Minibinder variants against the acyl-CoA thioester hydrolase YbgC

The surface of YbgC covered by this binder was built largely from loops and strands, with nonpolar side chains lying among charged groups and exposed backbone. The binder, 63 residues long, met it with two helices and a C-terminal loop. Every structure and binding effect described here was predicted by computation, and none was measured.

Target sequence: MYINRTNIRVRYVETDQMGIVHHSNYYIWFEVGRTEFIKDSGMTYTEIEKEKIMFPVVESGCKYIEGAKYEDKLIIETFIEKLTPAKAIFSYNIIRERDNKILAKGSTTHAFVDSETFRVVNLKKKNPEIWRKLTKLYSPE

Starting binder sequence: SVERVARRIFRNIAEQVAEAEANAESAEDRERLADLRQFRAFVRKRIETGNFKGLFAFFFRSR

Structure prediction before any mutation:
Amino acid sequence: MYINRTNIRVRYVETDQMGIVHHSNYYIWFEVGRTEFIKDSGMTYTEIEKEKIMFPVVESGCKYIEGAKYEDKLIIETFIEKLTPAKAIFSYNIIRERDNKILAKGSTTHAFVDSETFRVVNLKKKNPEIWRKLTKLYSPE
Amino acid sequence: SVERVARRIFRNIAEQVAEAEANAESAEDRERLADLRQFRAFVRKRIETGNFKGLFAFFFRSR
């Protein structure tokens, strides 16, 4: 199973007056990890969008285990949990670097959609090259 | 309008579900049908709750 690991640091703007990272920022971190994961496949979102394909998020969730704080160094682990011609499910771990504690676990489900018609595509047929690059990093257990 | 675009998105998904239901024979076809039904439920809920902006931004700003 291929896992992207991306390092980030919690910024002041991401914290509230109570010193706690607001929970919506975890989804921004998921997007960071997903962007880096896609780059590891040899693509960028810009290149995929030029092919008239988009990856809208249809479902998302996050289990918050312990709050991240200002200046924490975090590791975002990102991997594809499930891949079909119509969807991808990404999973995420947010890990505090100093003690390797998992602070949050997340998931996003993405539909593969034609950006002109707004129809769900069969990615394997619609764009075999993008499909091949994603499947290269997908390894069901 | 945002509402008009949202209703177009739902119509497209509903049509795709109907097409898949009419033609689902293989395991691959059934998997696609399940995925399409999941997406239809997502879009329907946004329309039923009046969350048109969320749905619109979802399709134009997603990654």
């Amino acid at each position: 199973m291929y896992i992207n690991r991306t390092n980030i640091r919690v910024r002041y703007v991401e914290t509230d007056q109570m010193g706690i990272v607001h929970h919506s920022n975890y989804y921004i971190w998921f997007e960071v990890g997903r962007t880096e994961f896609i780059k590891d496949s040899g693509m960028t979102y810009t290149e995929i969008e030029k092919e008239k394909i988009m990856f809208p998020v249809v479902e998302s969730g996050c289990k918050y285990i312990e709050g991240a704080k200002y200046e924490d160094k975090l590791i975002i682990e990102t991997f594809i949990e499930k891949l079909t011609p119509a969807k991808a499910i990404f999973s995420y771990n947010i890990i505090r670097e100093r003690d390797n504690k998992i602070l949050a676990k997340g998931s996003t489900t993405h539909a593969f959609v034609d950006s002109e018609t707004f129809r769900v595509v069969n990615l394997k047929k619609k764009n075999p090259e993008i499909w091949r690059k994603l499947t290269k990093l997908y390894s069901p257990e | 309008s945002v509402e008009r675009v949202a209703r177009r998105i739902f119509r497209n998904i509903a049509e795709q579900v109907a097409e898949a239901e009419a033609n689902a024979e293989s395991a691959e076809d059934r998997e696609r049908l399940a995925d399409l039904r999941q997406f239809r439920a997502f879009v329907r809920k946004r329309i039923e709750t009046g969350n048109f902006k969320g749905l619109f931004a979802f399709f134009f700003r997603s990654r």

In the starting model, the binder's first helix ran along the target loop from T117 to V120. Its second helix reached target V120 and V121, the stretch from T84 to K87, and the strand carrying V58 and E59, while its C-terminal loop lay against target M54, P56 and their neighbours. Each round mutated the parent sequence, meaning the best design up to that point, and was compared with it.

Round 1. S62N lengthened a small polar residue in the binder's loop that had rested against target P56. The variant came out about level in the prediction, and the parent sequence stayed. N62 found no lasting partner, while binder R8 gained a hydrogen bond to the backbone of target E116. The serine contact was probably worth little, or its loss was offset.

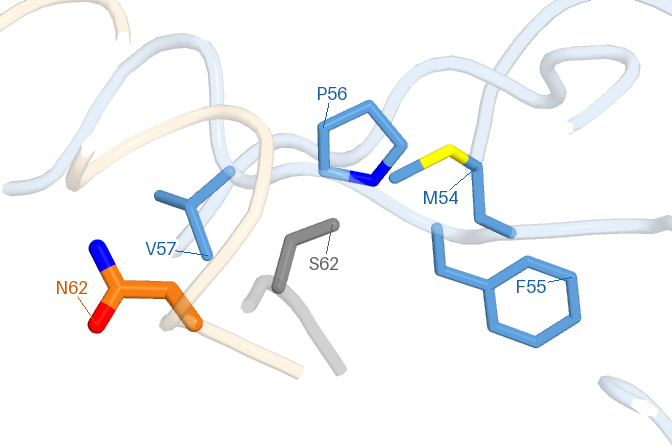
S62N beside target M54, F55, P56 and V57, with the old side chain in gray, the new one in orange and target residues in blue. In every panel, a dashed line is a polar contact in that particular model; some don't hold up in repeat predictions, and the text doesn't count them.

Round 2. E19T+F59Y replaced a first-helix glutamate that formed a salt bridge with target R119, and a loop phenylalanine that touched target M54, P56, V113 and F118. The prediction put the pair roughly even with the parent sequence, which was retained. T19 made no stable contact, and Y59 held on to target P56 and V113. The salt bridge may have been dispensable because binder E15 also paired with that arginine.

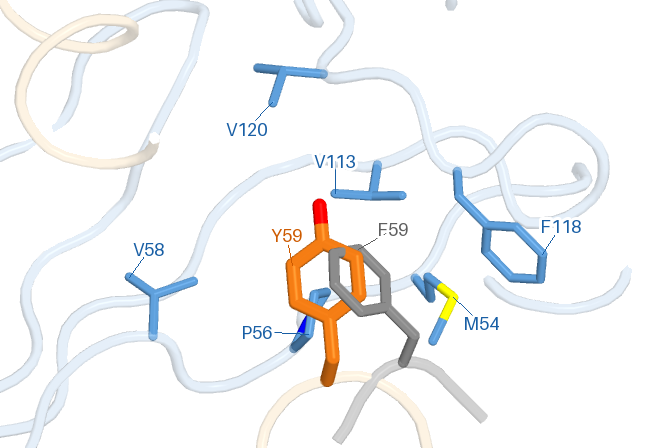
F59Y among target M54, P56, V113 and F118.

Round 3. L36Y+F59L enlarged a second-helix leucine lying against target V120 and removed the loop ring that contacted target M54, P56, V113 and F118. This variant came out far behind in the prediction. The binder shifted position: Y36 still met target V120, but L59 now lay by target E49 and M54, and binder F56 also reached target M54. Binder E31 left target T84, and binder R32 lost its hydrogen bonds to the backbone of target V120 and V121. An unseated second helix was a plausible cause, though this round alone could not divide the blame.

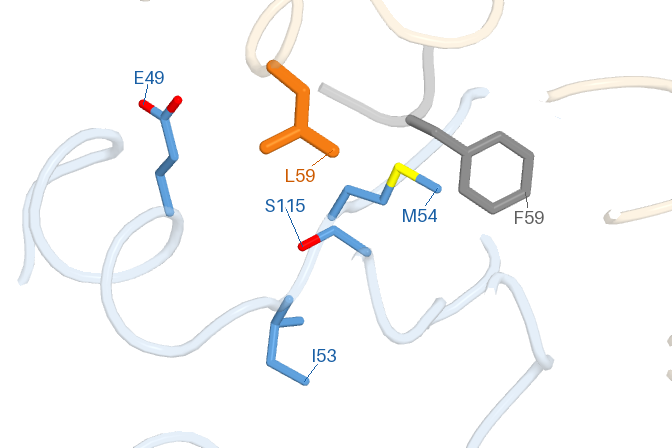
F59L near target E49, I53, M54 and S115.

Round 4. Q16Y+R63Y placed tyrosines in the first helix and at the binder's end. Q16 had leaned on target R119 and V120 and hydrogen-bonded to the V120 backbone, whereas R63 had only grazed target Y45 and F55. In the prediction, the pair fell far behind. The binder could not be placed reliably, so no new contacts could be read. Losing the well-connected glutamine seemed the likelier cause, but neither mutation was tested alone.

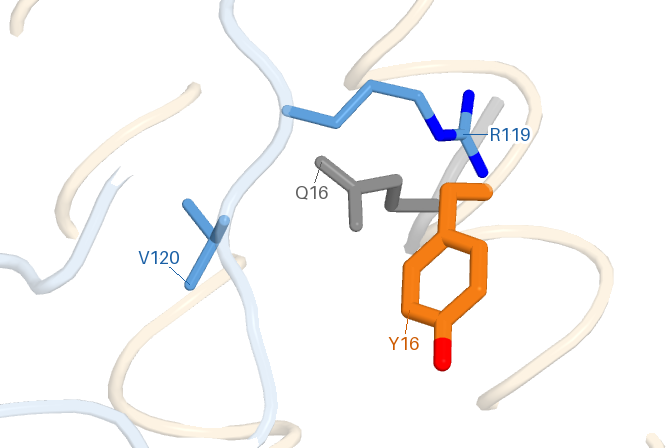
Q16Y beside target R119 and V120.

Round 5. I13Q put a polar amide in place of a first-helix isoleucine that lightly brushed target V120. It came out far behind the parent sequence in the prediction, with no trustworthy binding arrangement. So faint a contact did not explain so large an effect. The isoleucine may have helped hold the binder's helices together, or sheltered nearby hydrogen bonds from water.

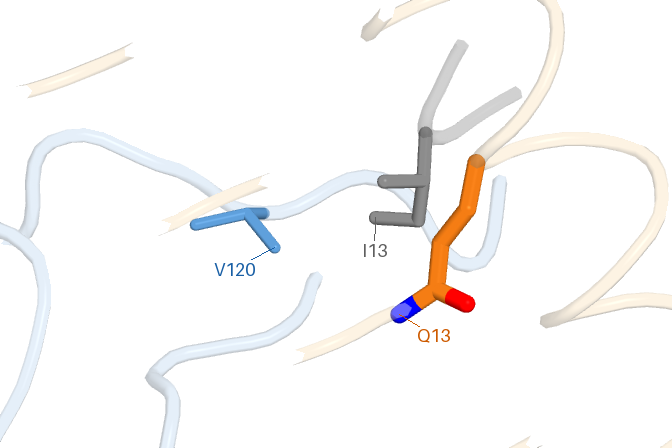
I13Q next to target V120.

Round 6. L36Y, now by itself, changed the second-helix leucine that sat against target V120. The prediction placed it behind. Y36 kept that contact, but binder R32 again lost its bonds to the backbone of target V120 and V121, and binder F59 left target P56. The larger ring probably crowded this corner of the interface. The setback was smaller than in round 3, suggesting that F59L had added a cost there.

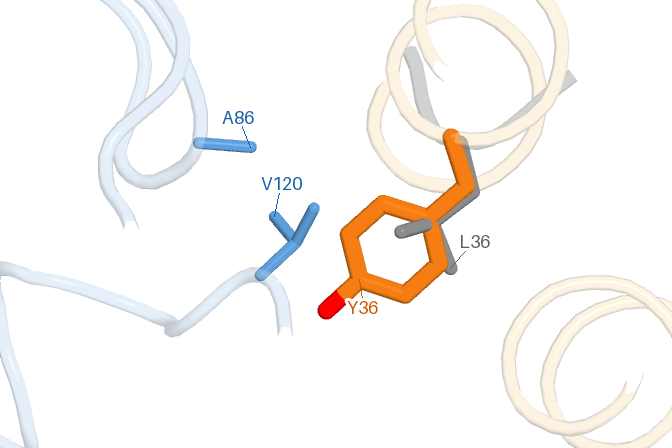
L36Y with target A86 and V120.

Round 7. F58G removed the side chain of a loop phenylalanine that had lain on target V57 and V58. The variant came out ahead in the prediction and became the parent sequence. G58 formed a backbone-to-backbone hydrogen bond with target V57. Glycine's small size and flexibility probably let the loop approach the target's main chain, a benefit that apparently outweighed the lost nonpolar contact.

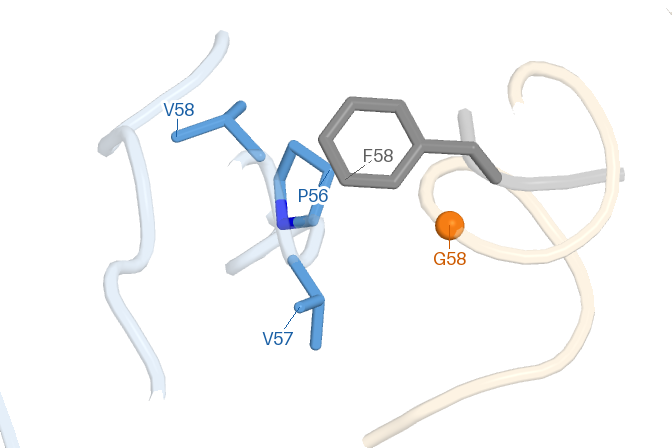
F58G alongside target P56, V57 and V58.

Round 8. G58F+F60K restored the ring where the binder's glycine had bonded to target V57, and put lysine in place of a loop phenylalanine then touching target M54 and F118. Together they finished behind in the prediction. F58 turned toward target R34, Y45 and F55, and K60 had no settled partner. Binder V5 reached target F118 and binder R46 bonded to the backbone of target V58, evidently without compensating. Undoing round 7 could have accounted for the result, leaving the lysine's share unknown.

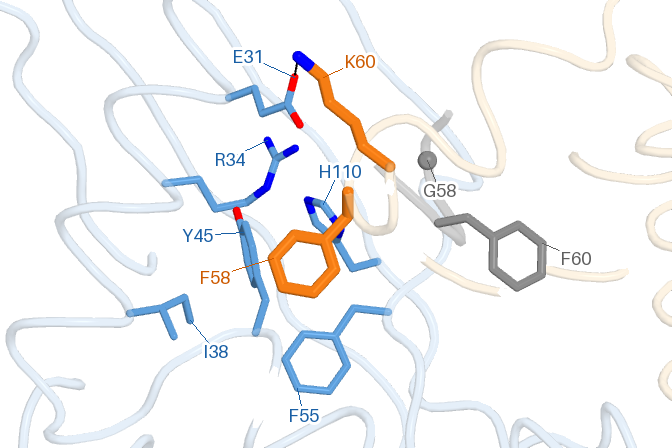
G58F+F60K with target residues including R34, Y45 and F55.

Round 9. N12Y changed a first-helix asparagine that hydrogen-bonded to the backbone of target T117 and rested on target R119. The mutation left the design far behind in the prediction, and no dependable model of the complex emerged. A short amide can bond to backbone at close range, and the much bulkier tyrosine probably could not reproduce that geometry.

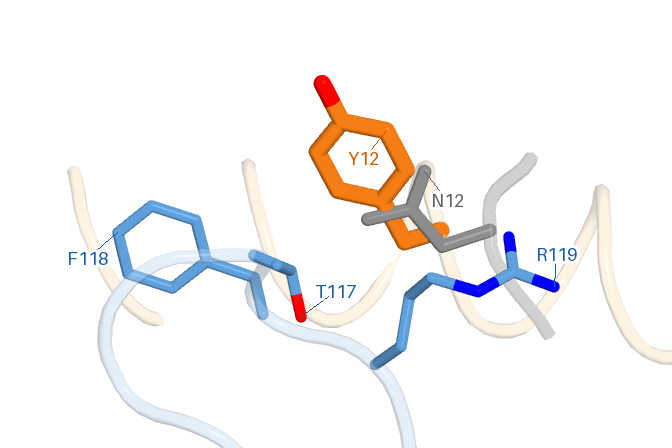
N12Y beside target T117, F118 and R119.

Round 10. F60S exchanged the loop phenylalanine on target M54 and F118 for a small polar residue. The predicted result was about level, so the parent sequence kept F60. S60 merely skimmed target E49. Giving up the ring at no clear cost suggested that it contributed little, and pointed toward G58F as the main problem in round 8.

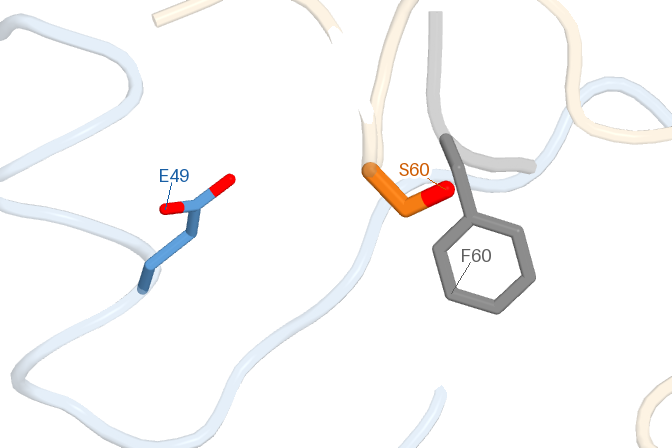
F60S near target E49.

Round 11. V5D+F42A altered a first-helix valine with no regular target partner and a second-helix phenylalanine lying on target V58 and E59. The pair came out ahead in the prediction, and both mutations were carried forward. D5 touched target F118, and A42 kept the old ring's partners. Binder V43 reached target V58, while binder R8 and R46 bonded to the backbone of target E116 and V57, respectively. Contacts from binder D35, F59 and F60 to target A86, P56 and F118, in that order, disappeared. Alanine may have let the helix settle closer to the strand, and aspartate often stabilizes the start of a helix, so either could have helped.

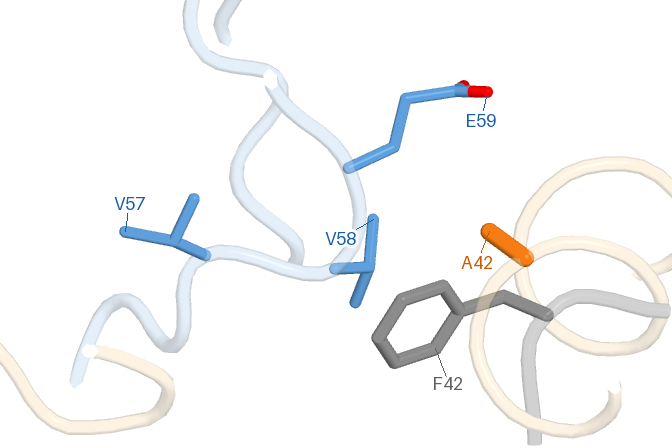
F42A facing target V57, V58 and E59.

Round 12. F60L+S62Y changed two loop residues: F60, whose backbone by then hydrogen-bonded to target E49, and S62, which had no persistent contact. The prediction put this variant ahead, making it the new parent sequence. L60 preserved the backbone bond, and Y62 lightly touched target M54 and F118. Binder R61 gained a hydrogen bond to the backbone of target S115, while binder F59 left target I48. The benefit may have come from a resettled loop, and could not be assigned to either mutation alone.

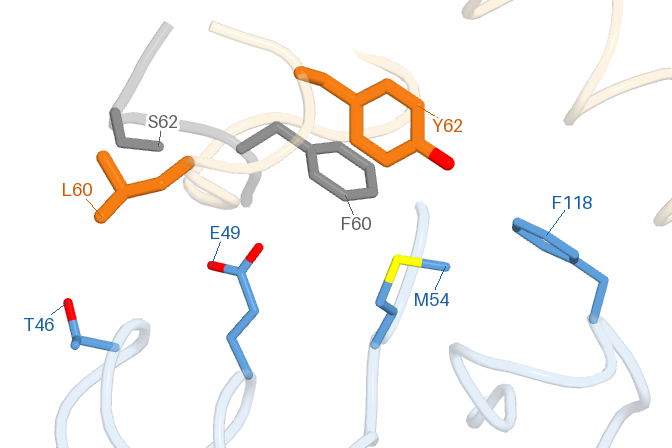
F60L+S62Y with target T46, E49, M54 and F118.

Round 13. Q16R introduced a positive charge at the first-helix glutamine that contacted target R119 and V120 and bonded to the V120 backbone. It landed far behind in the prediction. R16 still touched target V120, but lacked the hydrogen bond and sat near the positive target R119. Binder E19 lost its salt bridge, binder E31 left target T84, and binder R32 lost its bond to target V120. Charge repulsion and the missing backbone bonds were the likely reasons, consistent with the suspected need for glutamine in round 4.

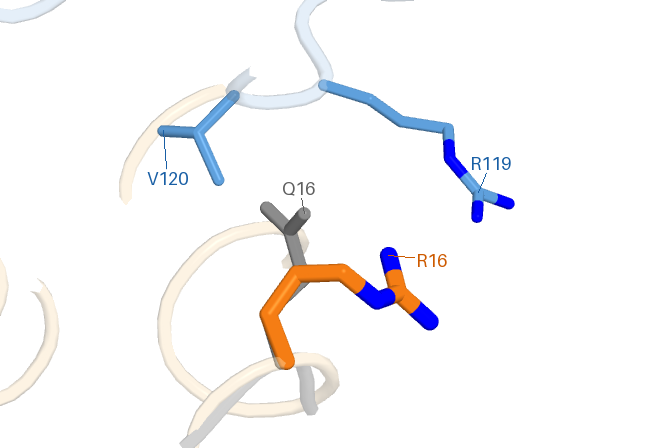
Q16R next to target R119 and V120.

Round 14. A57S+G58F changed a loop alanine in faint contact with target E31, R34 and Y45, and the adjacent glycine, whose backbone now bonded to target E31. The variant came out behind in the prediction. S57 still grazed target E31 and R34, while F58 lay on target Y45 and F55 without the glycine's bond. Binder F59 lost target Y45, and the backbone of binder R61 released target E49. The added ring probably displaced its neighbours, in keeping with rounds 7 and 8, although A57S may have contributed.

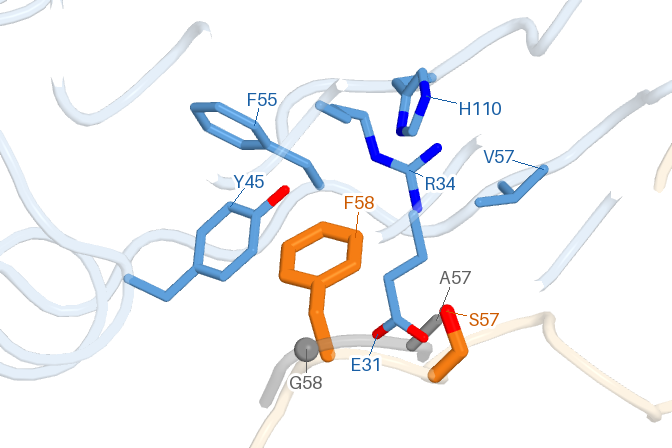
A57S+G58F among target E31, R34, Y45 and F55.

Round 15. D5S+L36E replaced the first-helix aspartate touching target F118 and the second-helix leucine on target V120. The prediction ranked the pair far behind and gave no reliable placement for the binder. Burying a charged glutamate against a valine would be costly, and round 6 had already shown binder position 36 to be sensitive. That made L36E the stronger suspect without clearing D5S.

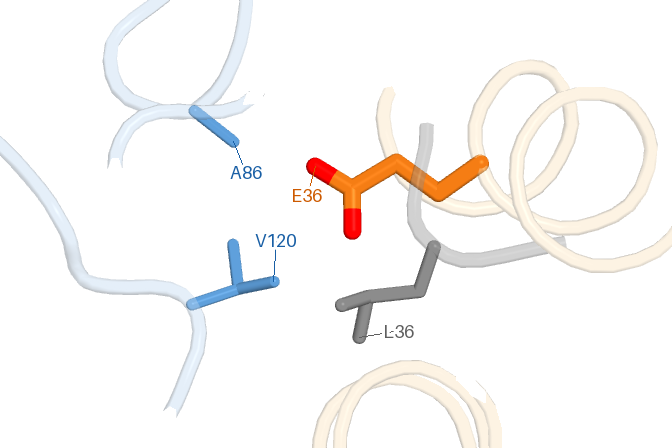
L36E beside target A86 and V120.

Round 16. L55M+F59M put two methionines in the loop. L55 had touched target P56 and shared a backbone hydrogen bond with target V57, and F59 had lain among target Y45, E49, M54 and F55. The variant drew about level in the prediction and was not adopted. M55 kept the leucine's contacts, M59 met target M54, F55 and P56, and binder I9 reached target V113. Flexible, nonpolar methionine appeared to be an adequate substitute on this greasy patch.

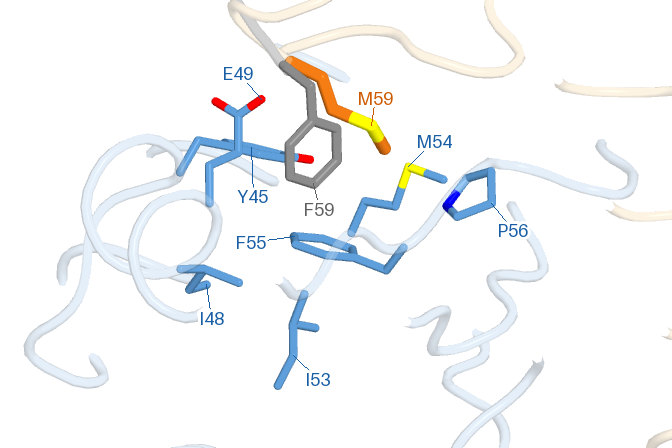
F59M with target Y45, E49, M54, F55 and P56.

Round 17. R32L+F56A removed the second-helix arginine bonded to the backbone of target V120 and V121, along with a loop ring resting on target M54 and P56. These mutations came out far behind in the prediction. L32 only brushed target A86, and A56 had no consistent contact. The loop slipped: binder G54 took over the bond to target V57, binder L55 moved from target P56 to V58, and binder R61 formed a salt bridge with target E49. Binder R46 also lost its bond to target V58. Leucine's side chain cannot hydrogen-bond and alanine covers little surface, so both mutations could have hurt.

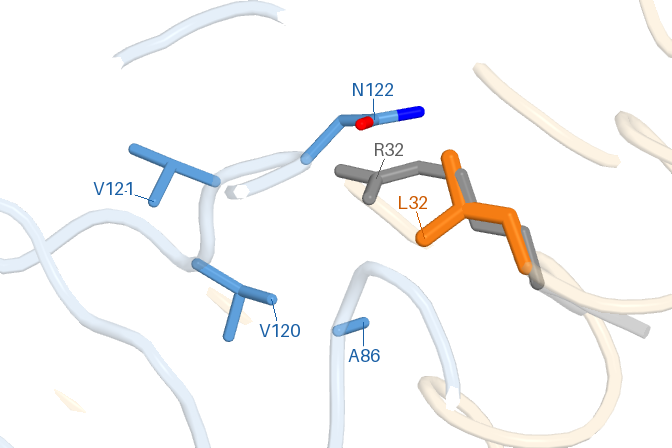
R32L near target A86, V120, V121 and N122.

The best design overall was the parent sequence established in round 12, carrying V5D+F42A+F58G+F60L+S62Y. It came out far ahead of the start in the prediction, and its interface was modelled with confidence.

Final binder sequence: SVERDARRIFRNIAEQVAEAEANAESAEDRERLADLRQFRAAVRKRIETGNFKGLFAGFLRYR

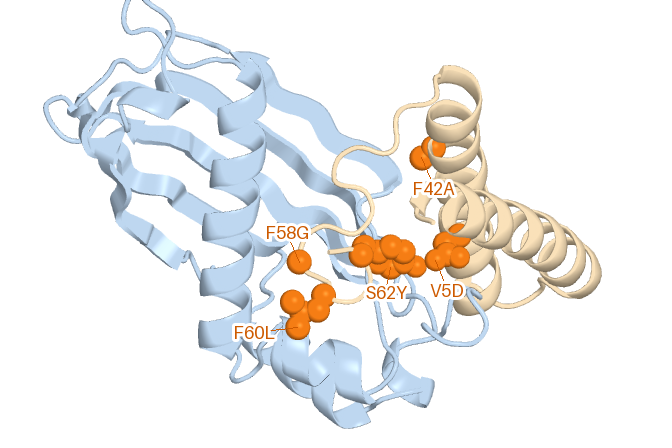
The whole final complex, with the target in pale blue, the binder in pale orange and side chains that differ from the start as orange spheres.

Taken together, the predictions favored a binder that hydrogen-bonded to the exposed backbone of the target loop from E116 to V121. Amides at binder N12 and Q16 and an arginine at 32 supplied such bonds, with nonpolar I13 and L36 beside target V120. Tyrosine at binder position 12 or 36, glutamine at 13 and arginine at 16 were each disfavored alone, while glutamate at 36 and leucine at 32 fell behind as parts of pairs. Binder D35, Q38 and F39 covered the region around target K87, and binder E15 paired with target R119, but these were never varied.

Along target M54 to E59, the predictions favored a close approach by the binder's main chain: glycine rather than phenylalanine at binder position 58, and alanine at 42, tested only alongside aspartate at 5. Sizeable nonpolar side chains at binder 55, 56 and 59 covered the patch around target M54 and P56. Methionine was tolerated at 55 and 59, as was tyrosine at 59, whereas leucine at 59 and alanine at 56 appeared only in pairs that fell far behind. Binder position 60 did not need a ring. The main thing to avoid, by these predictions, was bulk or charge that cost the binder its hydrogen bonds to the target's backbone.